# Reading a minibinder's interface with tRNA(adenine(34)) deaminase

The target is tRNA(adenine(34)) deaminase, and the binder is a helical miniprotein of 92 residues. All structures here are computed, so every binding effect is a prediction, not a measurement.

Target: MNTNHTRFMNEAIKEAKIGLNEGGIPIGSVIVYKDQIIGRGHNQRVQNGNPLLHGEMDALQNAGRLDSSIYRESTIYSTLSPCIMCSGTIVHYKIPILVVGENETVKDTTMCEDFLIDNKIEIINMDVDECKSMMSTFIHNNKELWFEDISI

Starting binder: QEAERYERALVLALLYSKSPEERERYRQRLLAHARSLTSPADRDRFLRVLAEGAAEYEERRREEGEDDSEAARRRRRALAASLEEVRRVLRQ

Folding the sequences together gives this model.
Amino acid sequence: MNTNHTRFMNEAIKEAKIGLNEGGIPIGSVIVYKDQIIGRGHNQRVQNGNPLLHGEMDALQNAGRLDSSIYRESTIYSTLSPCIMCSGTIVHYKIPILVVGENETVKDTTMCEDFLIDNKIEIINMDVDECKSMMSTFIHNNKELWFEDISI
Amino acid sequence: QEAERYERALVLALLYSKSPEERERYRQRLLAHARSLTSPADRDRFLRVLAEGAAEYEERRREEGEDDSEAARRRRRALAASLEEVRRVLRQ
Repeated sequence: MNTNHTRFMNEAIKEAKIGLNEGGIPIGSVIVYKDQIIGRGHNQRVQNGNPLLHGEMDALQNAGRLDSSIYRESTIYSTLSPCIMCSGTIVHYKIPILVVGENETVKDTTMCEDFLIDNKIEIINMDVDECKSMMSTFIHNNKELWFEDISI
Repeated sequence: QEAERYERALVLALLYSKSPEERERYRQRLLAHARSLTSPADRDRFLRVLAEGAAEYEERRREEGEDDSEAARRRRRALAASLEEVRRVLRQ
């Protein structure tokens, strides 16, 4: 049964909701090694005034300094398909599997997805309605904040 | 091996594509890769990767509770047709 993907995506969604309740961008991530969450986080651009702390980056920071072999056996879950910065980080640490909640609420995820695939990263799009709805609502209500994060 | 990992990433990209446009893009990439393989061993490897990827995808679908809508059935038929076309190229 594939309850582990659903379970861990739900944990990423919890992180996204924490970020939203703090007034930030509702994108959450968790990093999983051997069925254990080793790092979790959410976009902290607003909360910490830090343009680098996307959900994936926050989760990786919170996982801490680990042997590279741990990352090579890990799966990263994100509520939204990653930007180029986070995609580069996933490739850099050779995290073999990326599970995303959706790739629909942002324009043109093709470049980052192709980059990940060309670097042999498996991408699983769960196409989760809650992830899409939460992001669509946020983007509609907070366009300036969102466009700052994606550098538009 | 590096080629097998790339092939697996491509197969999963097709299987988890959500729009007809994404599906067509990855179908074309799979076909192009299949056509680039000239040795029987490389072709056999890619056939195995296709089979293993499809089987893993089907197992996850069964475990997650399959959507039985007409749109979902149409999508599954299109995926199966795409995989079969890639297999045909590999067996030529």

The binder's first helix lays A9, L10 and A13 against target I117, with E2 and R8 forming salt bridges to target K120 and E122. Its second helix adds Y26 beside I117 and points R25 and R29 at the target's acidic D114 and D118. The third helix reaches the target's N-terminal end.

Each mutant is built from the parent, meaning the best design so far, and compared with it.

## P20A

Binder P20, early in helix 2, makes no steady contact with the target. The sequence containing P20A is predicted to bind far more loosely, and it is dropped. It has no reliable docked position. Contacts don't explain this, though proline may help define the start of the helix.

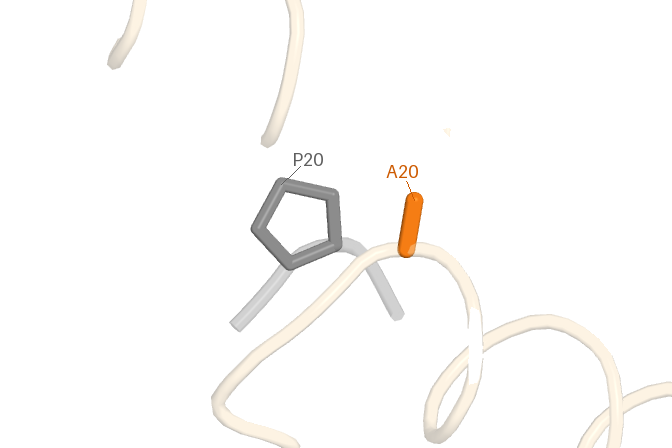
P20A, with the old side chain in gray and the new in orange; target residues, blue in these close-ups, are too distant to appear here. Here and below, any dashes link polar atoms that lie close in one sampled model; the text goes by what most predictions agree on, which may be fewer bonds.

## E22N, R60V and E63R

Binder E22, in helix 2, hydrogen-bonds to target N103 but sits near the like-charged E113. In helix 3, R60 rests on target H5, while E63 grazes M1 and N2. With these three substitutions, the binder is expected to bind more strongly, and it becomes the parent.

N22 only brushes the target, V60 makes no steady contact, and R63 hydrogen-bonds to target T3. Binder Y26 also gains a hydrogen bond to E113. Relief of charge repulsion may contribute, but the substitutions arrive together.

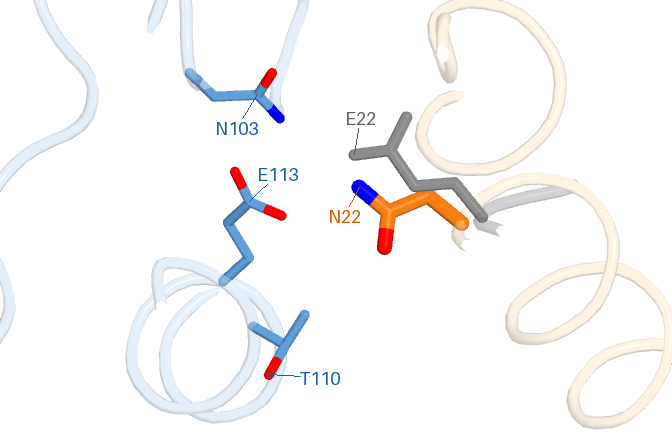
E22N beside target N103, T110 and E113.

## L10Y

Binder L10, in helix 1, lies against target I117. L10Y is predicted to make a far poorer binder than the parent, which stays. No convincing complex emerges, perhaps because a large ring with a polar tip fits badly in this hydrophobic cluster.

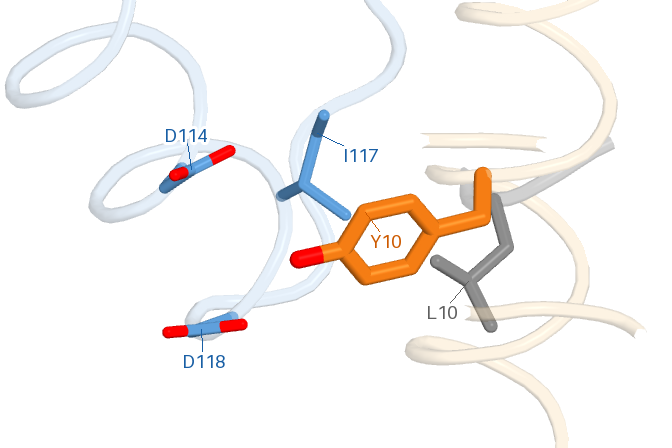
L10Y laid onto the parent's pose, near target D114, I117 and D118.

## R29I

Binder R29, in helix 2, forms salt bridges with target D114 and D118. Should the binder carry R29I, its computed affinity falls steeply, so the parent stands. The mutant's placement is uncertain. Isoleucine has neither the reach nor the charge to pair with the aspartates, which likely explains the loss.

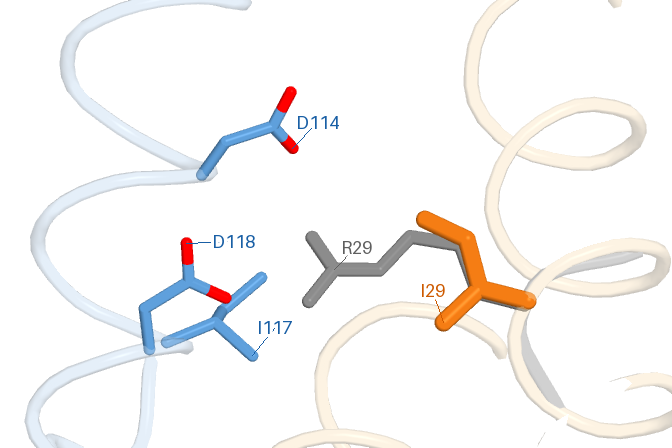
R29I laid onto the parent's pose, near target D114, I117 and D118.

## E2N and Y16L

In helix 1, binder E2 pairs with target K120, and Y16 lies on I124 and N125. The sequence containing E2N and Y16L is predicted to bind much more loosely and is set aside. It finds no dependable binding mode. Losing the charge, the aromatic surface or both could be responsible.

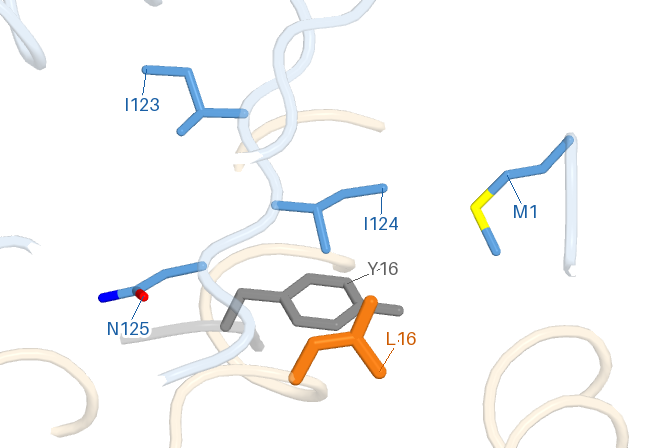
Y16L with target M1, I123, I124 and N125.

## L12T

Binder L12, in helix 1, presses against E122 on a target strand. Given L12T, the binder is expected to hold the target more strongly, and this mutant takes over as parent.

T12 keeps the contact and adds a hydrogen bond to E122, although binder Y16 slips off N125. A carboxylate probably prefers a polar partner to leucine's plain hydrocarbon.

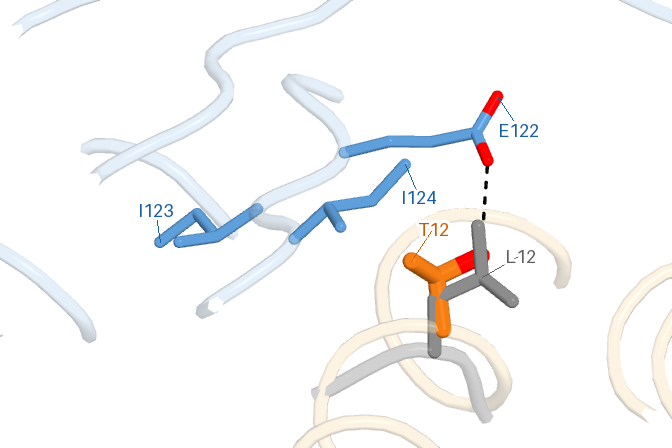
L12T beside target E122, I123 and I124.

## R5E, L14F and E56A

In helix 1, binder R5 leans on target K120 and L14 has no steady target contact. E56, in helix 3, touches target M1. Together, R5E, L14F and E56A are predicted to leave a much poorer binder, and none is kept.

E5 still meets K120, F14 stays off the target, and A56 only skims M1. Binder E2 loses its salt bridge to K120. The new glutamate may disturb that pairing, or phenylalanine may strain the fold.

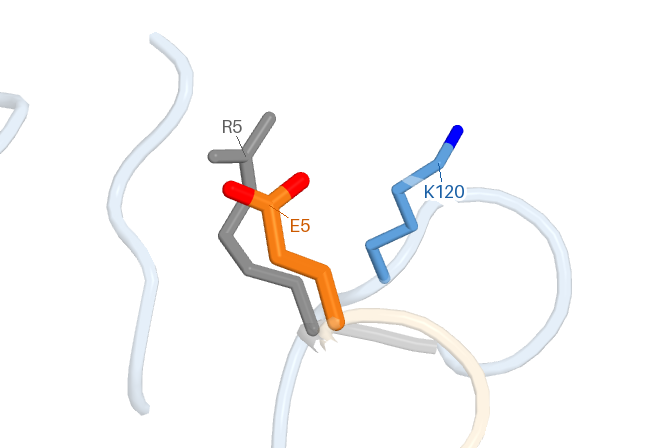
R5E beside target K120.

## E56A

Here binder E56, which touches target M1, changes alone. With E56A, predicted affinity holds about steady, and the parent is retained. A56 also contacts M1, so the charge seems dispensable. The previous loss therefore points toward R5E, L14F or the combination.

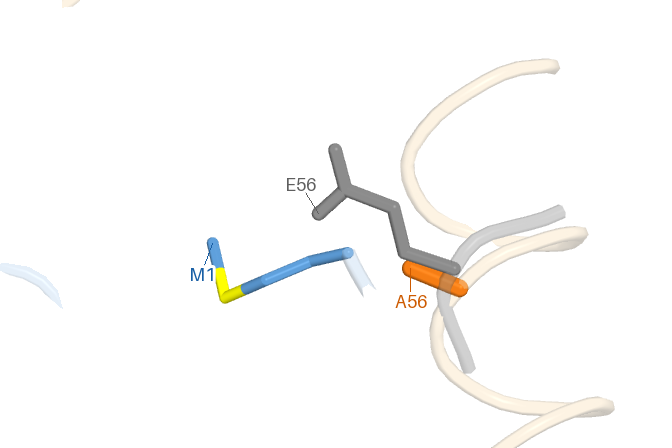
E56A beside target M1.

## E2R, K18R and Y26E

Binder E2 pairs with target K120, loop residue K18 rests on N125 and D127, and Y26 touches I117 while hydrogen-bonding to E113. The sequence containing E2R, K18R and Y26E is computed to bind far more loosely and is discarded.

Its docking is unresolved. R2 would face a lysine and E26 an acidic patch, so repulsion is plausible at either site, though neither is isolated.

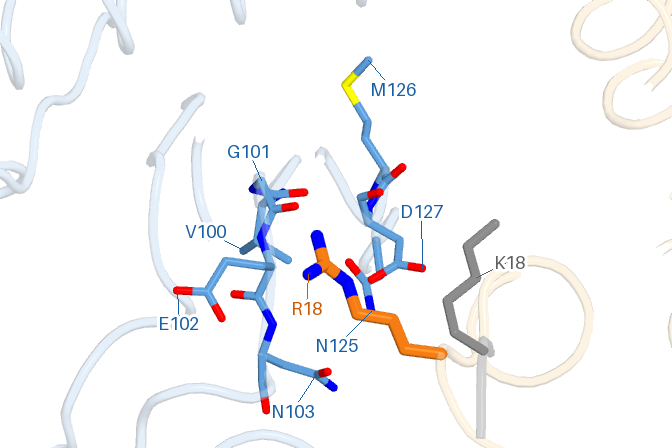
K18R laid onto the parent's pose, near target V100 to N103 and N125 to D127.

## R5S, R29M and E59D

Binder R5 touches target K120, R29 bridges D114 and D118, and E59 in helix 3 has no steady target contact. With R5S, R29M and E59D, the binder is expected to bind much less strongly, leaving the parent in place.

No trustworthy pose results. Methionine is long but uncharged, so the loss fits a need for positive charge at 29, although the other substitutions may share the blame.

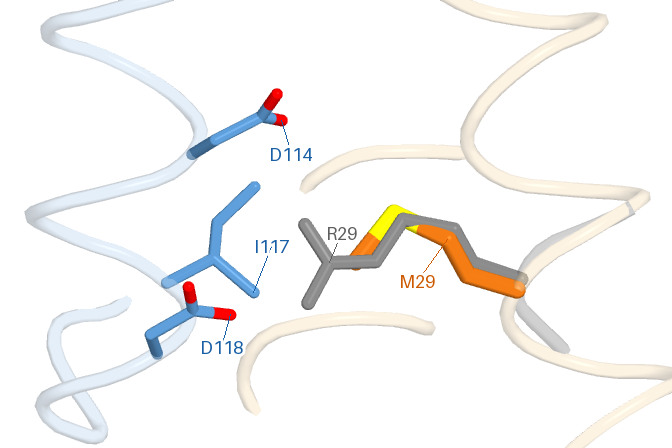
R29M laid onto the parent's pose, near target D114, I117 and D118.

## R8F

Binder R8, in helix 1, lies along target E122. R8F is predicted to make a poorer binder and is not adopted. F8 still touches E122, but a nonpolar ring presumably complements the acid less well than arginine does.

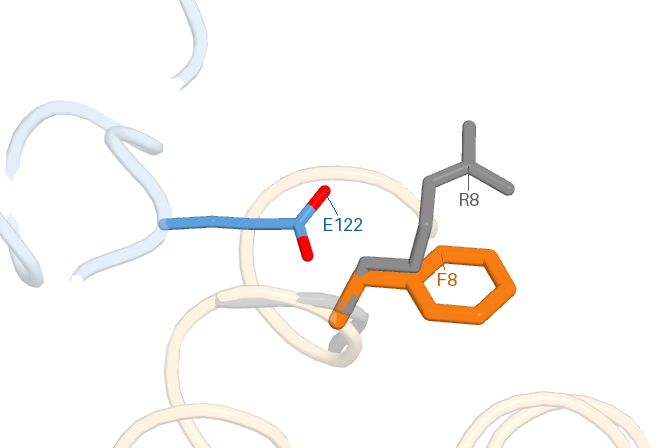
R8F beside target E122.

## Y6L, T12K and R25K

Binder Y6, in helix 1, brushes target I117, D118 and K120. T12 hydrogen-bonds to E122, and R25 touches T110 while pairing with D114. Should the binder carry Y6L, T12K and R25K, its modelled affinity stays about level, so the parent remains.

L6 settles on K120, K12 touches I124 and forms a salt bridge with E122, and K25 keeps the bridge to D114. Binder N22 and Y26 gain hydrogen bonds to T110 and D114, but A9 leaves I117 and R29 loses D114. Gains and losses may roughly cancel.

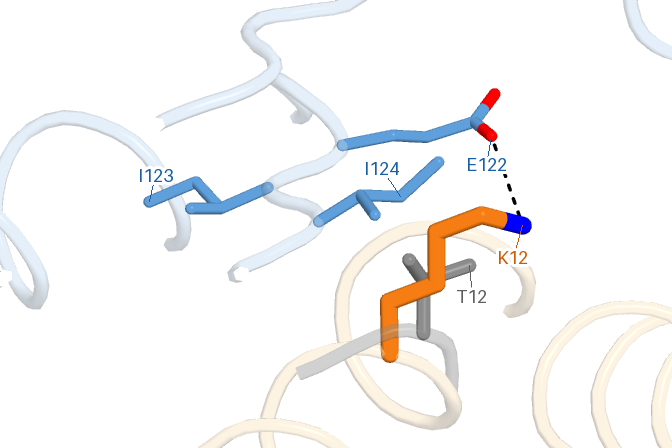
T12K beside target E122, I123 and I124.

## A9L

Binder A9, in helix 1, nestles against target I117 and K120. The sequence containing A9L is predicted to bind far more loosely and goes no further. It cannot be placed with confidence. Alanine probably lets the helix approach closely, where leucine would push it away.

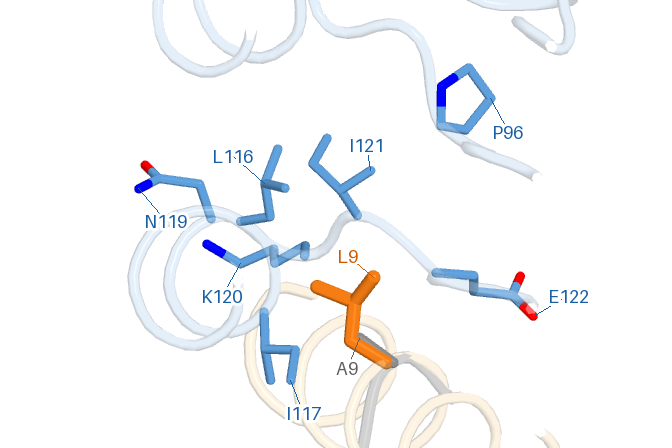
A9L laid onto the parent's pose, among target P96, L116, I117 and N119 to E122.

## Y16M, K18Y and R25K

Binder Y16 covers target I124, K18 rests on N125 and D127, and R25 meets T110 and D114. With Y16M, K18Y and R25K, binding is expected to be much weaker, and the parent is kept.

The complex is poorly defined. R25K appeared earlier in a tolerated combination, so suspicion falls more on removing the ring at 16 or adding one at 18.

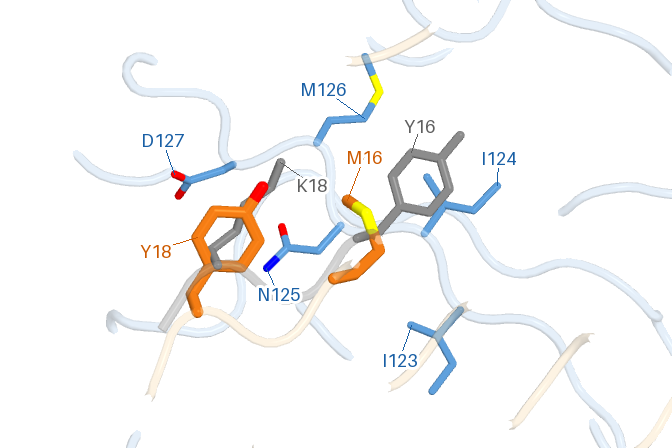
K18Y and Y16M alongside target I123 to D127.

## L10H, Y16L and Y26F

Binder L10 and Y26 both touch target I117, Y26 hydrogen-bonds to E113, and Y16 sits on I124. L10H, Y16L and Y26F are predicted to give a far poorer binder, and all are left behind.

No credible arrangement is found. Histidine brings polarity to the I117 cluster, leucine removes an aromatic face, and phenylalanine lacks the hydroxyl for E113. Any of these could matter.

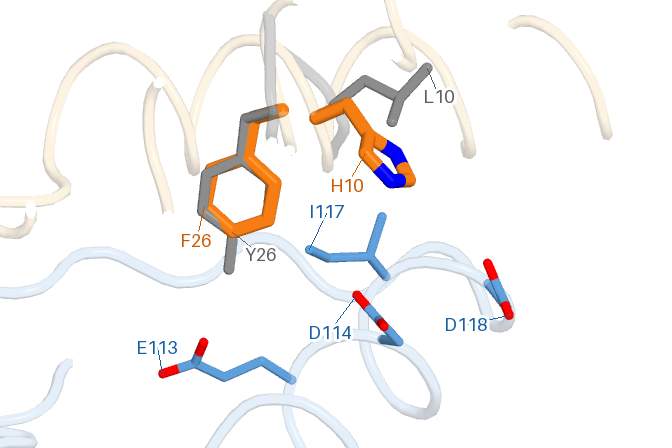
Y26F and L10H laid onto the parent's pose, near target E113, D114, I117 and D118.

## R63E

Binder R63, in helix 3, touches and hydrogen-bonds to target T3. Under R63E, computed affinity is roughly unchanged, and the parent keeps its arginine.

E63 only grazes T3 and N4, and binder E64 loses a hydrogen bond to target T6. These contacts seem to count for little, hinting that the earlier triple substitution owed more to E22N or R60V.

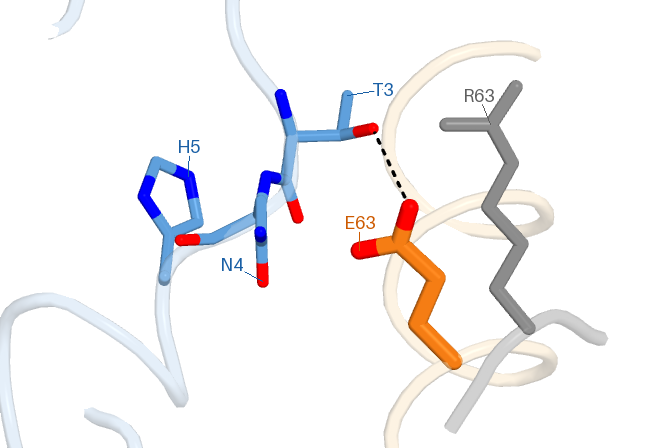
R63E beside target T3, N4 and H5.

## K18V and L79V

Binder K18 lies on target N125 and D127, while L79 in helix 4 makes no steady target contact. The sequence containing K18V and L79V is predicted to bind more tightly and becomes the parent.

V18 keeps the D127 contact, and V79 stays off the target. Binder R63 gains a hydrogen bond to the backbone of T3, and E64 now touches N4. The contacts don't reveal which substitution helps.

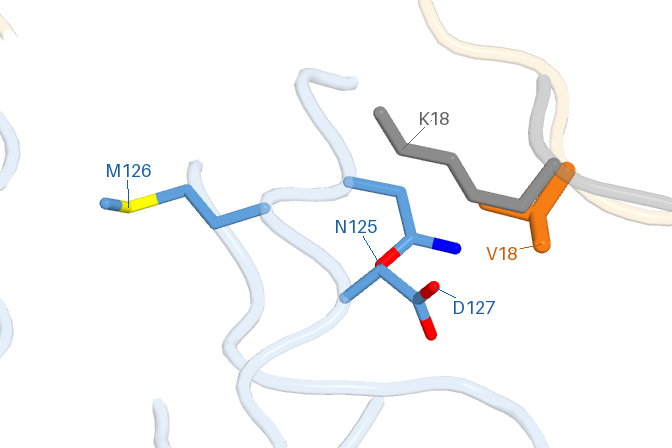
K18V beside target N125, M126 and D127.

## What this target wants

The best design carries L12T, K18V, E22N, R60V, E63R and L79V. It is predicted to bind far better than the start, with a confidently modelled interface.

Final binder: QEAERYERALVTALLYSVSPENRERYRQRLLAHARSLTSPADRDRFLRVLAEGAAEYEEVRRREGEDDSEAARRRRRAVAASLEEVRRVLRQ

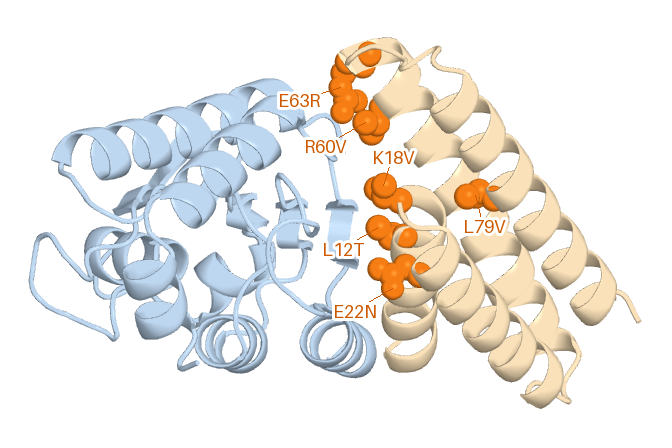
The final complex, with the target in pale blue, the binder in pale orange and the side chains that differ from the start as orange spheres.

The predictions favor a close hydrophobic fit around target I117, supplied by binder Y6, A9, L10, A13 and Y26. Position 9 appears to need a small side chain and position 10 an aliphatic one. Tyrosines look worth keeping at 16, over target I124, and at 26, which also reaches E113, although both were only replaced in combinations.

Around that core, the predictions favor matched polarity: positive charges at binder 25 and 29 for target D114 and D118, arginine at 8 and a hydrogen-bond donor at 12 for E122, and probably glutamate at 2 for K120. Helix 3 touches the target's N-terminus, but positions 56 and 63 appear forgiving.

The changes to avoid are added bulk at 9 or 10, nonpolar residues at 8 or 29, and probably an acid near target E113. Binder P20 also seems worth preserving, even without a steady target contact.